A minibinder against the ribosomal silencing factor RsfS

The binder covers a face of RsfS where strands, short helices and loops meet, mixing aromatic and aliphatic side chains with polar groups. All structures here are modelled, and effects on binding are judged by computation rather than measured.

The target sequence: MACENKTVNIIFQVLDSKKAKDIEVLDVRGLTTLADYFIIATGGSDRQVQALCDHVEEELEKQDVFPVNKEGYRSGEWVLLGYDDAIVHIFQQEPRDFYDLARIWKDAVSVDMSDIAVQ

The 68-residue starting binder: GLSEEDLSPEQLALIDENARYGAQLLIFFAYLQANPGRDPEELAREFARISDDPEELYERFRRFLAAQ

Each mutant is built on the best design so far, the parent sequence, and compared with it. Replacements always refer to the binder.

L2F/I50L scores level with the parent sequence and is not kept. In the binder's N-terminal loop, F2 reaches target W105, where leucine had no steady contact. In its third helix, L50 keeps the isoleucine's packing against target W78 and Y99 and adds E77. The extra contact brings no net gain.

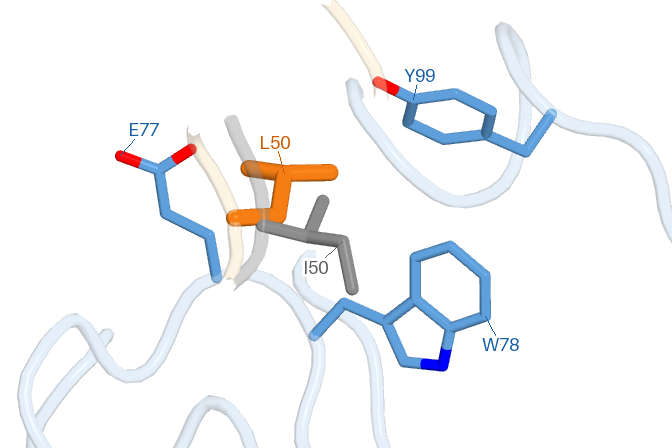
I50L beside target E77, W78 and Y99, with the old side chain in gray, the new one in orange and target residues in blue. The close-ups each come from a single predicted structure, whose polar contacts are dashed; a bond that most other predictions lack is treated as absent in the text.

Y21R scores below the parent sequence. The tyrosine, in the binder's second helix, lies against target E71. Arginine forms a salt bridge with that glutamate instead, and binder D52 gains one with target R74. Exposed charge pairs compete with water, so these may be poor compensation for the ring's packing.

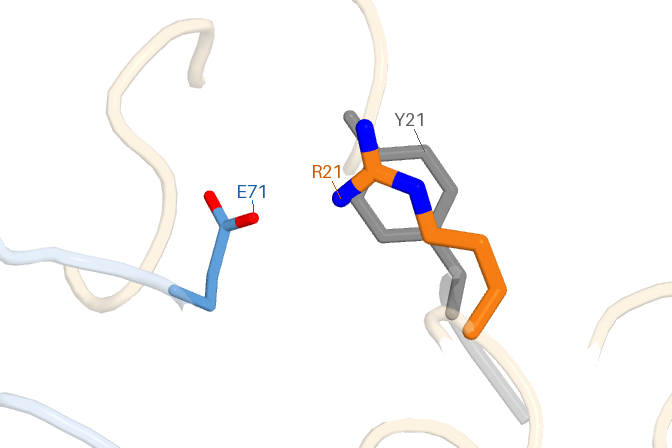
Y21R with target E71.

With A19R the score is essentially unchanged, and alanine stays. Either residue, in the loop before the second helix, only grazes target N69, so the longer side chain finds no new partner.

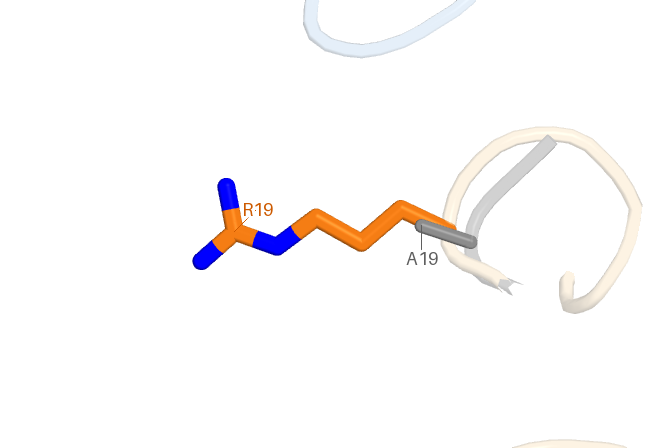
A19R, with no target residue near enough to be drawn.

D52Y scores far below the parent sequence. The aspartate, in the loop after the third helix, packs against target G72 and R74 and hydrogen-bonds to the backbone of Y73 and R74, despite the like charge of target E71 nearby. The mutant cannot be placed with confidence. A small carboxylate is well suited to accepting bonds from backbone NH groups, and a bulky ring probably cannot do that job.

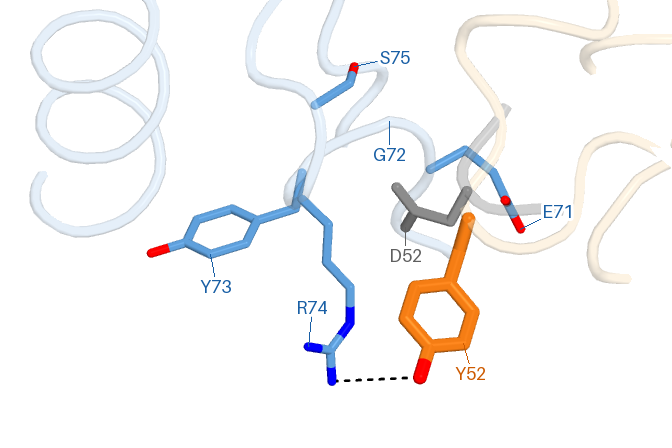
D52Y with the target stretch from E71 to S75.

E46F/I50L comes in below the parent sequence. In the third helix, E46 lies against target F98 and bonds through its backbone to Y99, while I50 packs against target W78 and Y99. The mutant's binding geometry is too uncertain to read. Since I50L was tolerated alongside L2F, suspicion falls on E46F, though it is not tested alone.

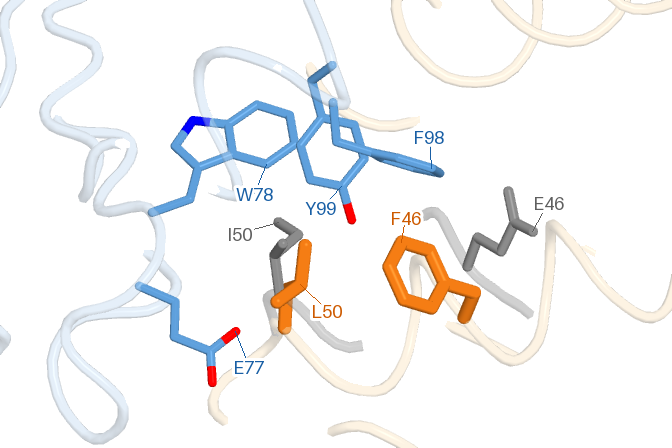
E46F/I50L with target E77, W78, F98 and Y99.

A30P also scores below the parent sequence. Proline keeps the alanine's contact with target W105 and adds I104, but binder I27 loses target W105, Y21 loses target E71, and D52 loses its bond to the backbone of target Y73. Proline lacks the NH needed for helical hydrogen bonding, so it probably distorts the second helix.

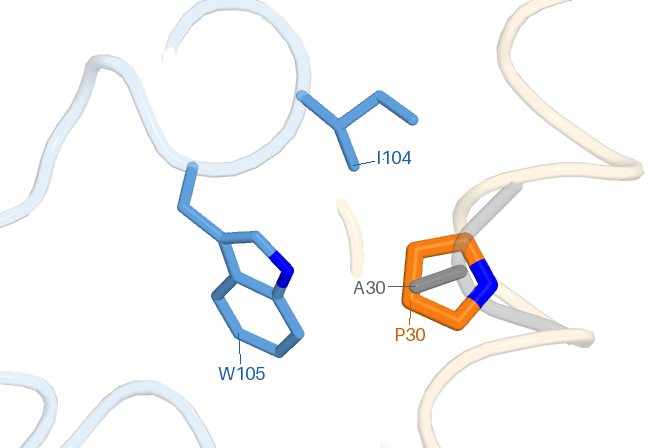
A30P with target I104 and W105.

For A23G/S51A, the score falls below that of the parent sequence. A23, in the second helix, only brushes target L34, N69 and I87, and loop residue 51 makes little contact as serine or alanine. In the mutant, the backbone of binder residues 22 to 24 bonds to target E71, but R20 loses its salt bridge there and E4 loses bonds to target T32 and T33. Glycine may loosen the helix, although the two replacements cannot be separated.

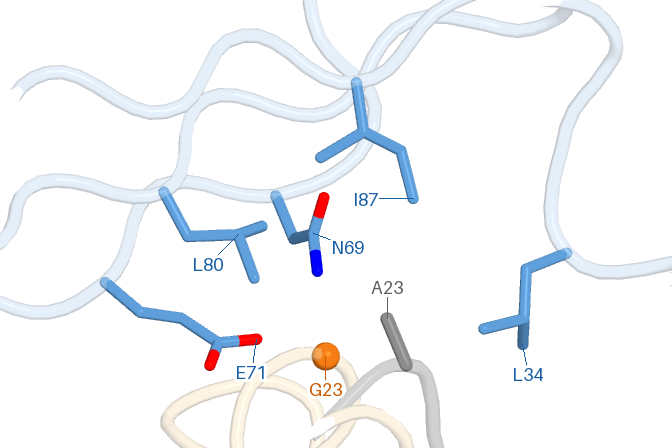
A23G with target L34, N69, E71, L80 and I87.

I50F scores above the parent sequence and takes its place. The ring gives up target W78 but keeps Y99 and spreads across E77, E94, P95 and F98. Binder I27 now reaches target W78, and D52 bonds to the backbone of target S75, while a few contacts elsewhere lapse. The predicted gain may come from broader coverage or from the accompanying adjustment of the interface.

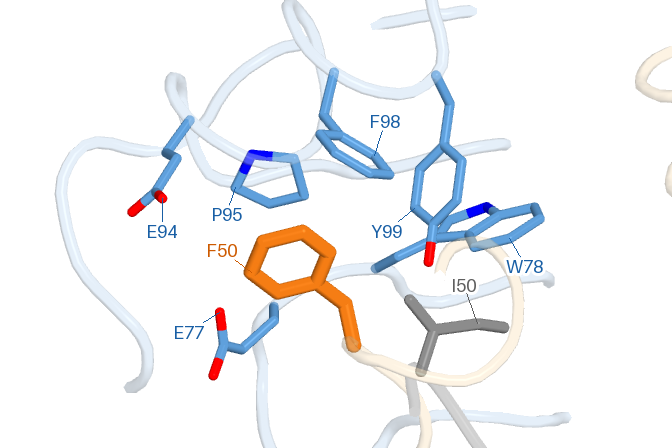
I50F with target E77, W78, E94, P95, F98 and Y99.

R49K/F50S scores about the same as the parent sequence, so F50 remains. In the third helix, lysine drops the arginine's salt bridge to target E94, and serine touches only target W78. Meanwhile binder R20 gains a backbone bond to target N69, and S51 and D52 bond to target E71. These may offset the losses; evidently a large side chain at position 50 is not essential.

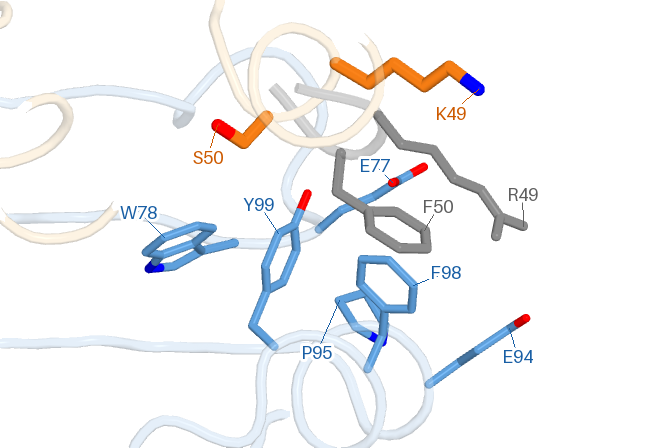
R49K/F50S with target E77, W78, E94, P95, F98 and Y99.

G1K makes no appreciable difference to the score and is set aside. The terminal glycine skims target D107, and lysine does little more, skimming target L31 as well. No salt bridge forms, perhaps because the chain end is mobile.

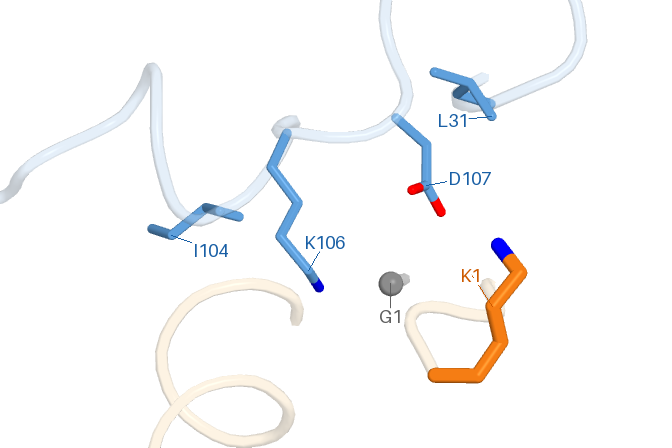
G1K with target L31, I104, K106 and D107.

E4F scores below the parent sequence. From the N-terminal loop, the glutamate hydrogen-bonds to target T32 and T33, including the backbone of T33. Phenylalanine still rests against T32 but can make none of those bonds, which is the likely cost.

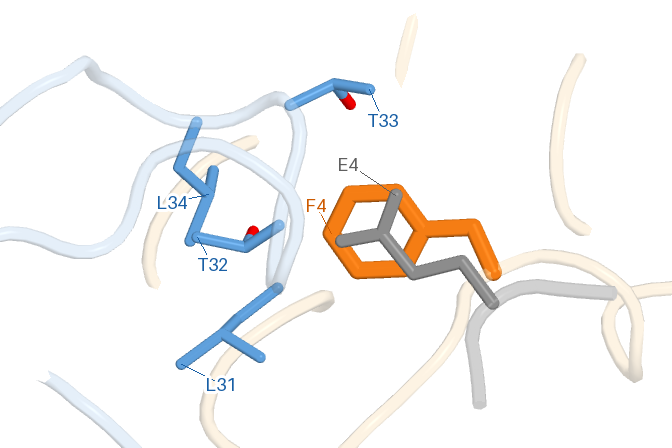
E4F with the target loop from L31 to L34.

A19H/D52Y lands far below the parent sequence. A19 hardly contacts the target, whereas D52 here bonds to target R74 and S75 and packs against G72 and R74. Again the model finds no reliable placement. D52Y alone caused a similar drop on the starting design, making it the probable cause.

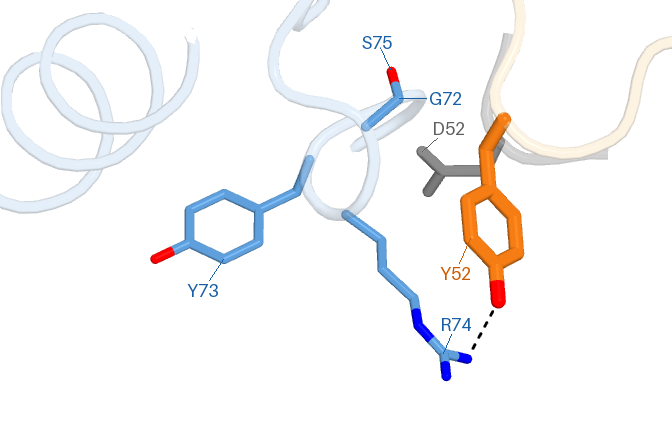
D52Y with target G72, Y73, R74 and S75.

Y31N scores below the parent sequence. Tyrosine, in the second helix, covers target Y99 and I104, but asparagine reaches only I104. Hydrogen bonds gained by binder E46 and S51 do not rescue the mutant, suggesting that this hydrophobic patch is better served by a ring than by a short amide.

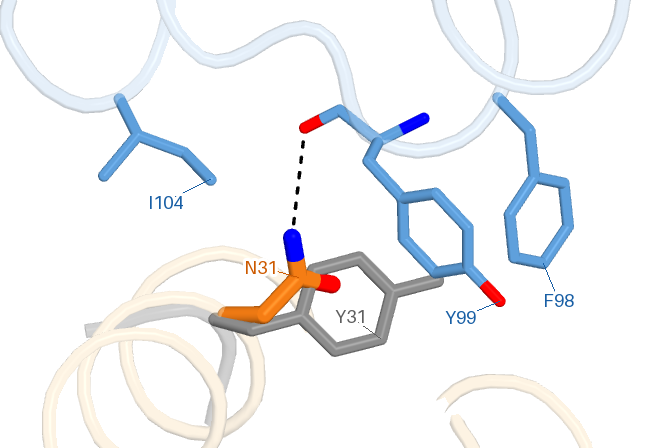
Y31N with target F98, Y99 and I104.

Q24R scores above the parent sequence and is carried forward. Glutamine, in the second helix, simply packs against target E71. Arginine keeps that contact, adds a salt bridge to E71, lies against target W78 and hydrogen-bonds to the backbone of both. Binder R20 loses its own bridge to E71, so the advantage probably lies in combining charge pairing with packing and backbone bonds, which arginine at position 21 did not do.

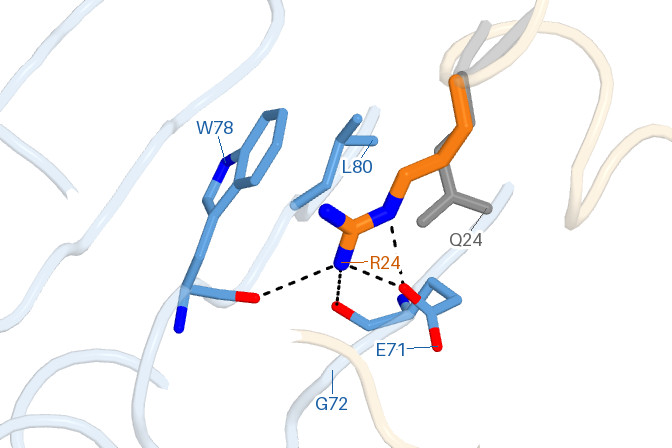
Q24R with target E71, G72, W78 and L80.

R60K leaves the score about where it was and is not adopted. Neither residue, in the fourth helix, has a steady contact with the target. Binder R20 and R24 each lose a contact with target E71, with no evident penalty.

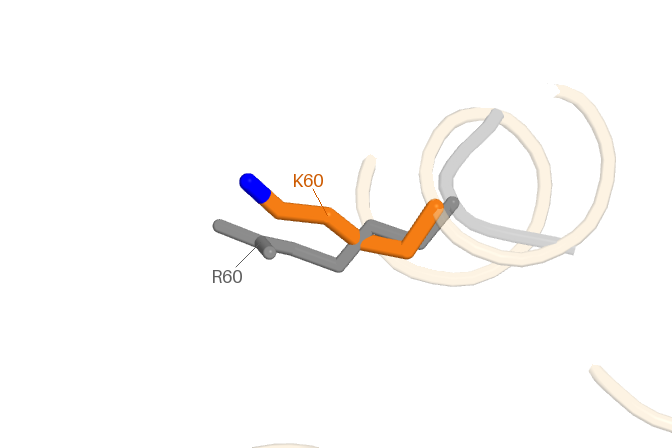
R60K, with no target residue close enough to be shown.

A48L/D52W scores far below the parent sequence. Position 48, in the third helix, only grazes target Y99 with either side chain. Tryptophan packs against target E71 and G72 but loses the aspartate's bonds to the backbone of G72, R74 and S75, and binder R24 loses its bonds to the target backbone too. This agrees with the D52Y mutants, though A48L may contribute.

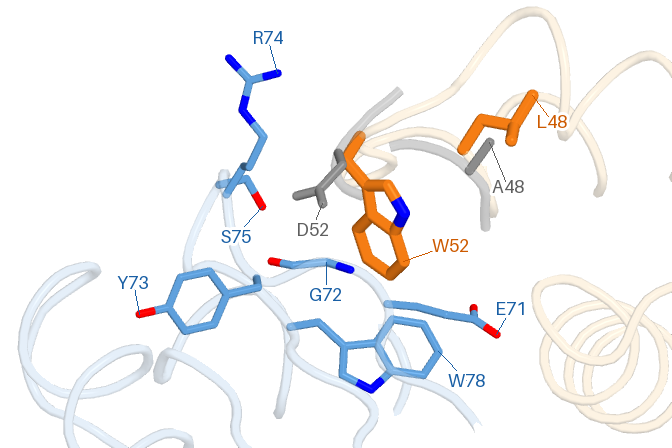
A48L/D52W with target E71 to S75 and W78.

E5S ties, near enough, with the parent sequence, which is retained. Unlike its neighbour E4, this loop position has no lasting contact with the target before or after replacement.

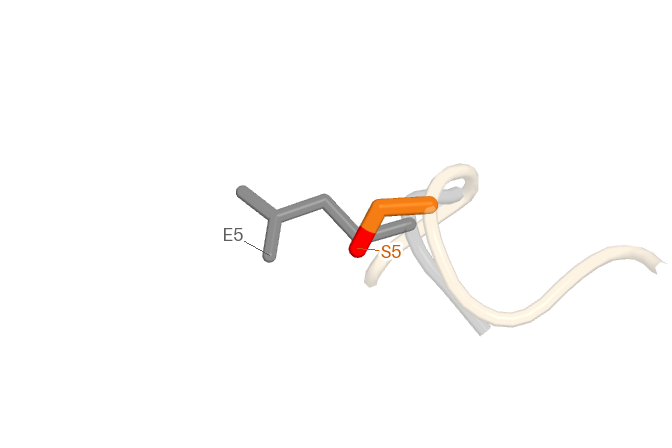
E5S, with no target residue within drawing range.

A19R/F50I scores above the parent sequence and succeeds it. R19 keeps the backbone bond to target N69 that alanine makes in the parent sequence. The restored I50 packs against target E77, W78 and Y99 and bonds through its backbone to S75. Binder R49 switches its salt bridge from target E94 to E77, R20 bonds to target N69, and S51 to target E71. Earlier, A19R alone was neutral and phenylalanine outscored isoleucine, so the gain seems to depend on context, possibly on R24. Neither replacement can take the credit alone.

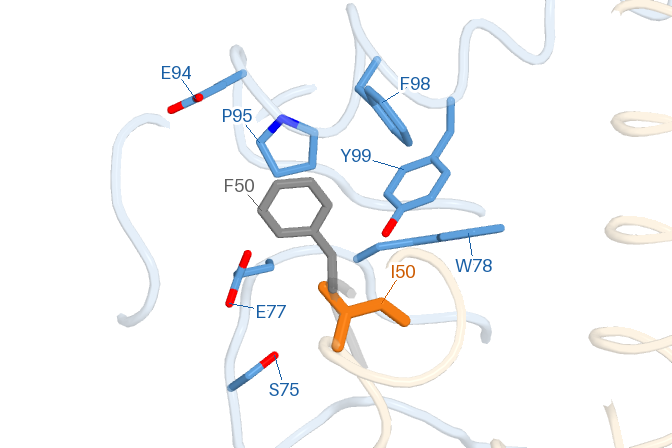
F50I with target S75, E77, W78, E94, P95, F98 and Y99.

E5S/I27L scores on a par with the parent sequence and is not kept. Position 5 again makes no steady contact. In the second helix, leucine preserves the isoleucine's packing against target L34, W78 and W105 and adds H89, while binder R24 loses its packing against W78. Either aliphatic side chain appears to suit this patch.

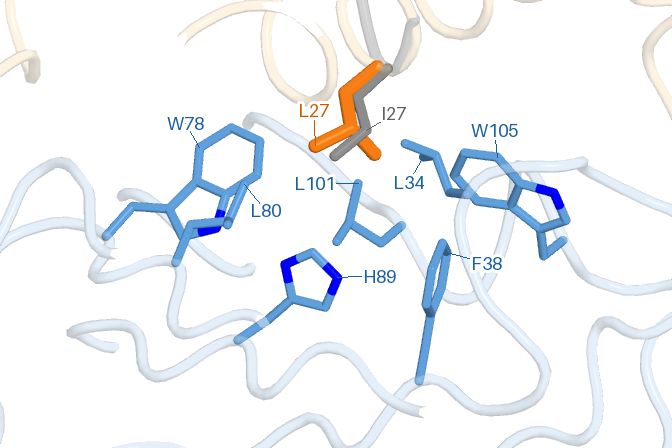
I27L with nearby target residues, including L34, W78, H89 and W105.

The best design is therefore the A19R/F50I mutant, which differs from the start only by A19R/Q24R. It scores far above the starting binder, and its interface is predicted with confidence.

Its sequence: GLSEEDLSPEQLALIDENRRYGARLLIFFAYLQANPGRDPEELAREFARISDDPEELYERFRRFLAAQ

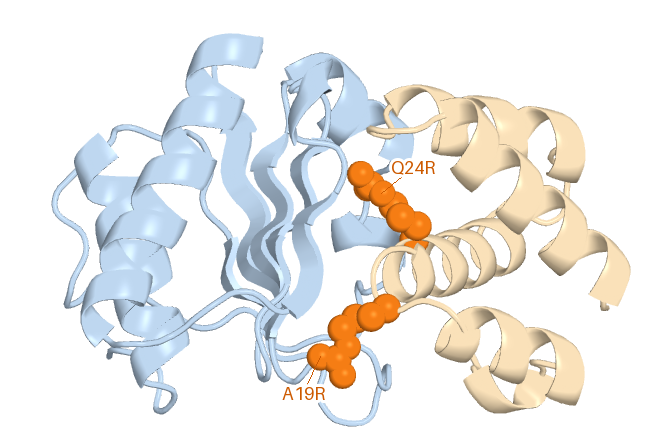
The final complex, with the target in pale blue, the binder in pale orange and side chains that differ from the start as orange spheres.

The predictions favor a hydrophobic centre held between polar anchors. Binder L26, I27, A30, Y31 and F47 together cover target L34, W78, Y99, I104 and W105. Position 27 accepts isoleucine or leucine, while position 31 prefers tyrosine to asparagine. Position 50 is adaptable: isoleucine serves in the best design, but the preferred side chain depends on the rest of the binder.

Among the anchors, the predictions favor aspartate at binder position 52, against the backbone of target G72 to R74, and glutamate at position 4, against target T32 and T33. Target E71 is best met by arginine at position 24, which also reaches target W78, with tyrosine kept at position 21. R19 belongs to the best design but shows no benefit alone, and the replacements at positions 1, 5 and 60 offer nothing.

The clearest thing to avoid is an aromatic residue at position 52, present in all the largest predicted losses. Phenylalanine at position 4 and proline at position 30 are also disfavored, as are, less certainly, phenylalanine at position 46 and glycine at position 23.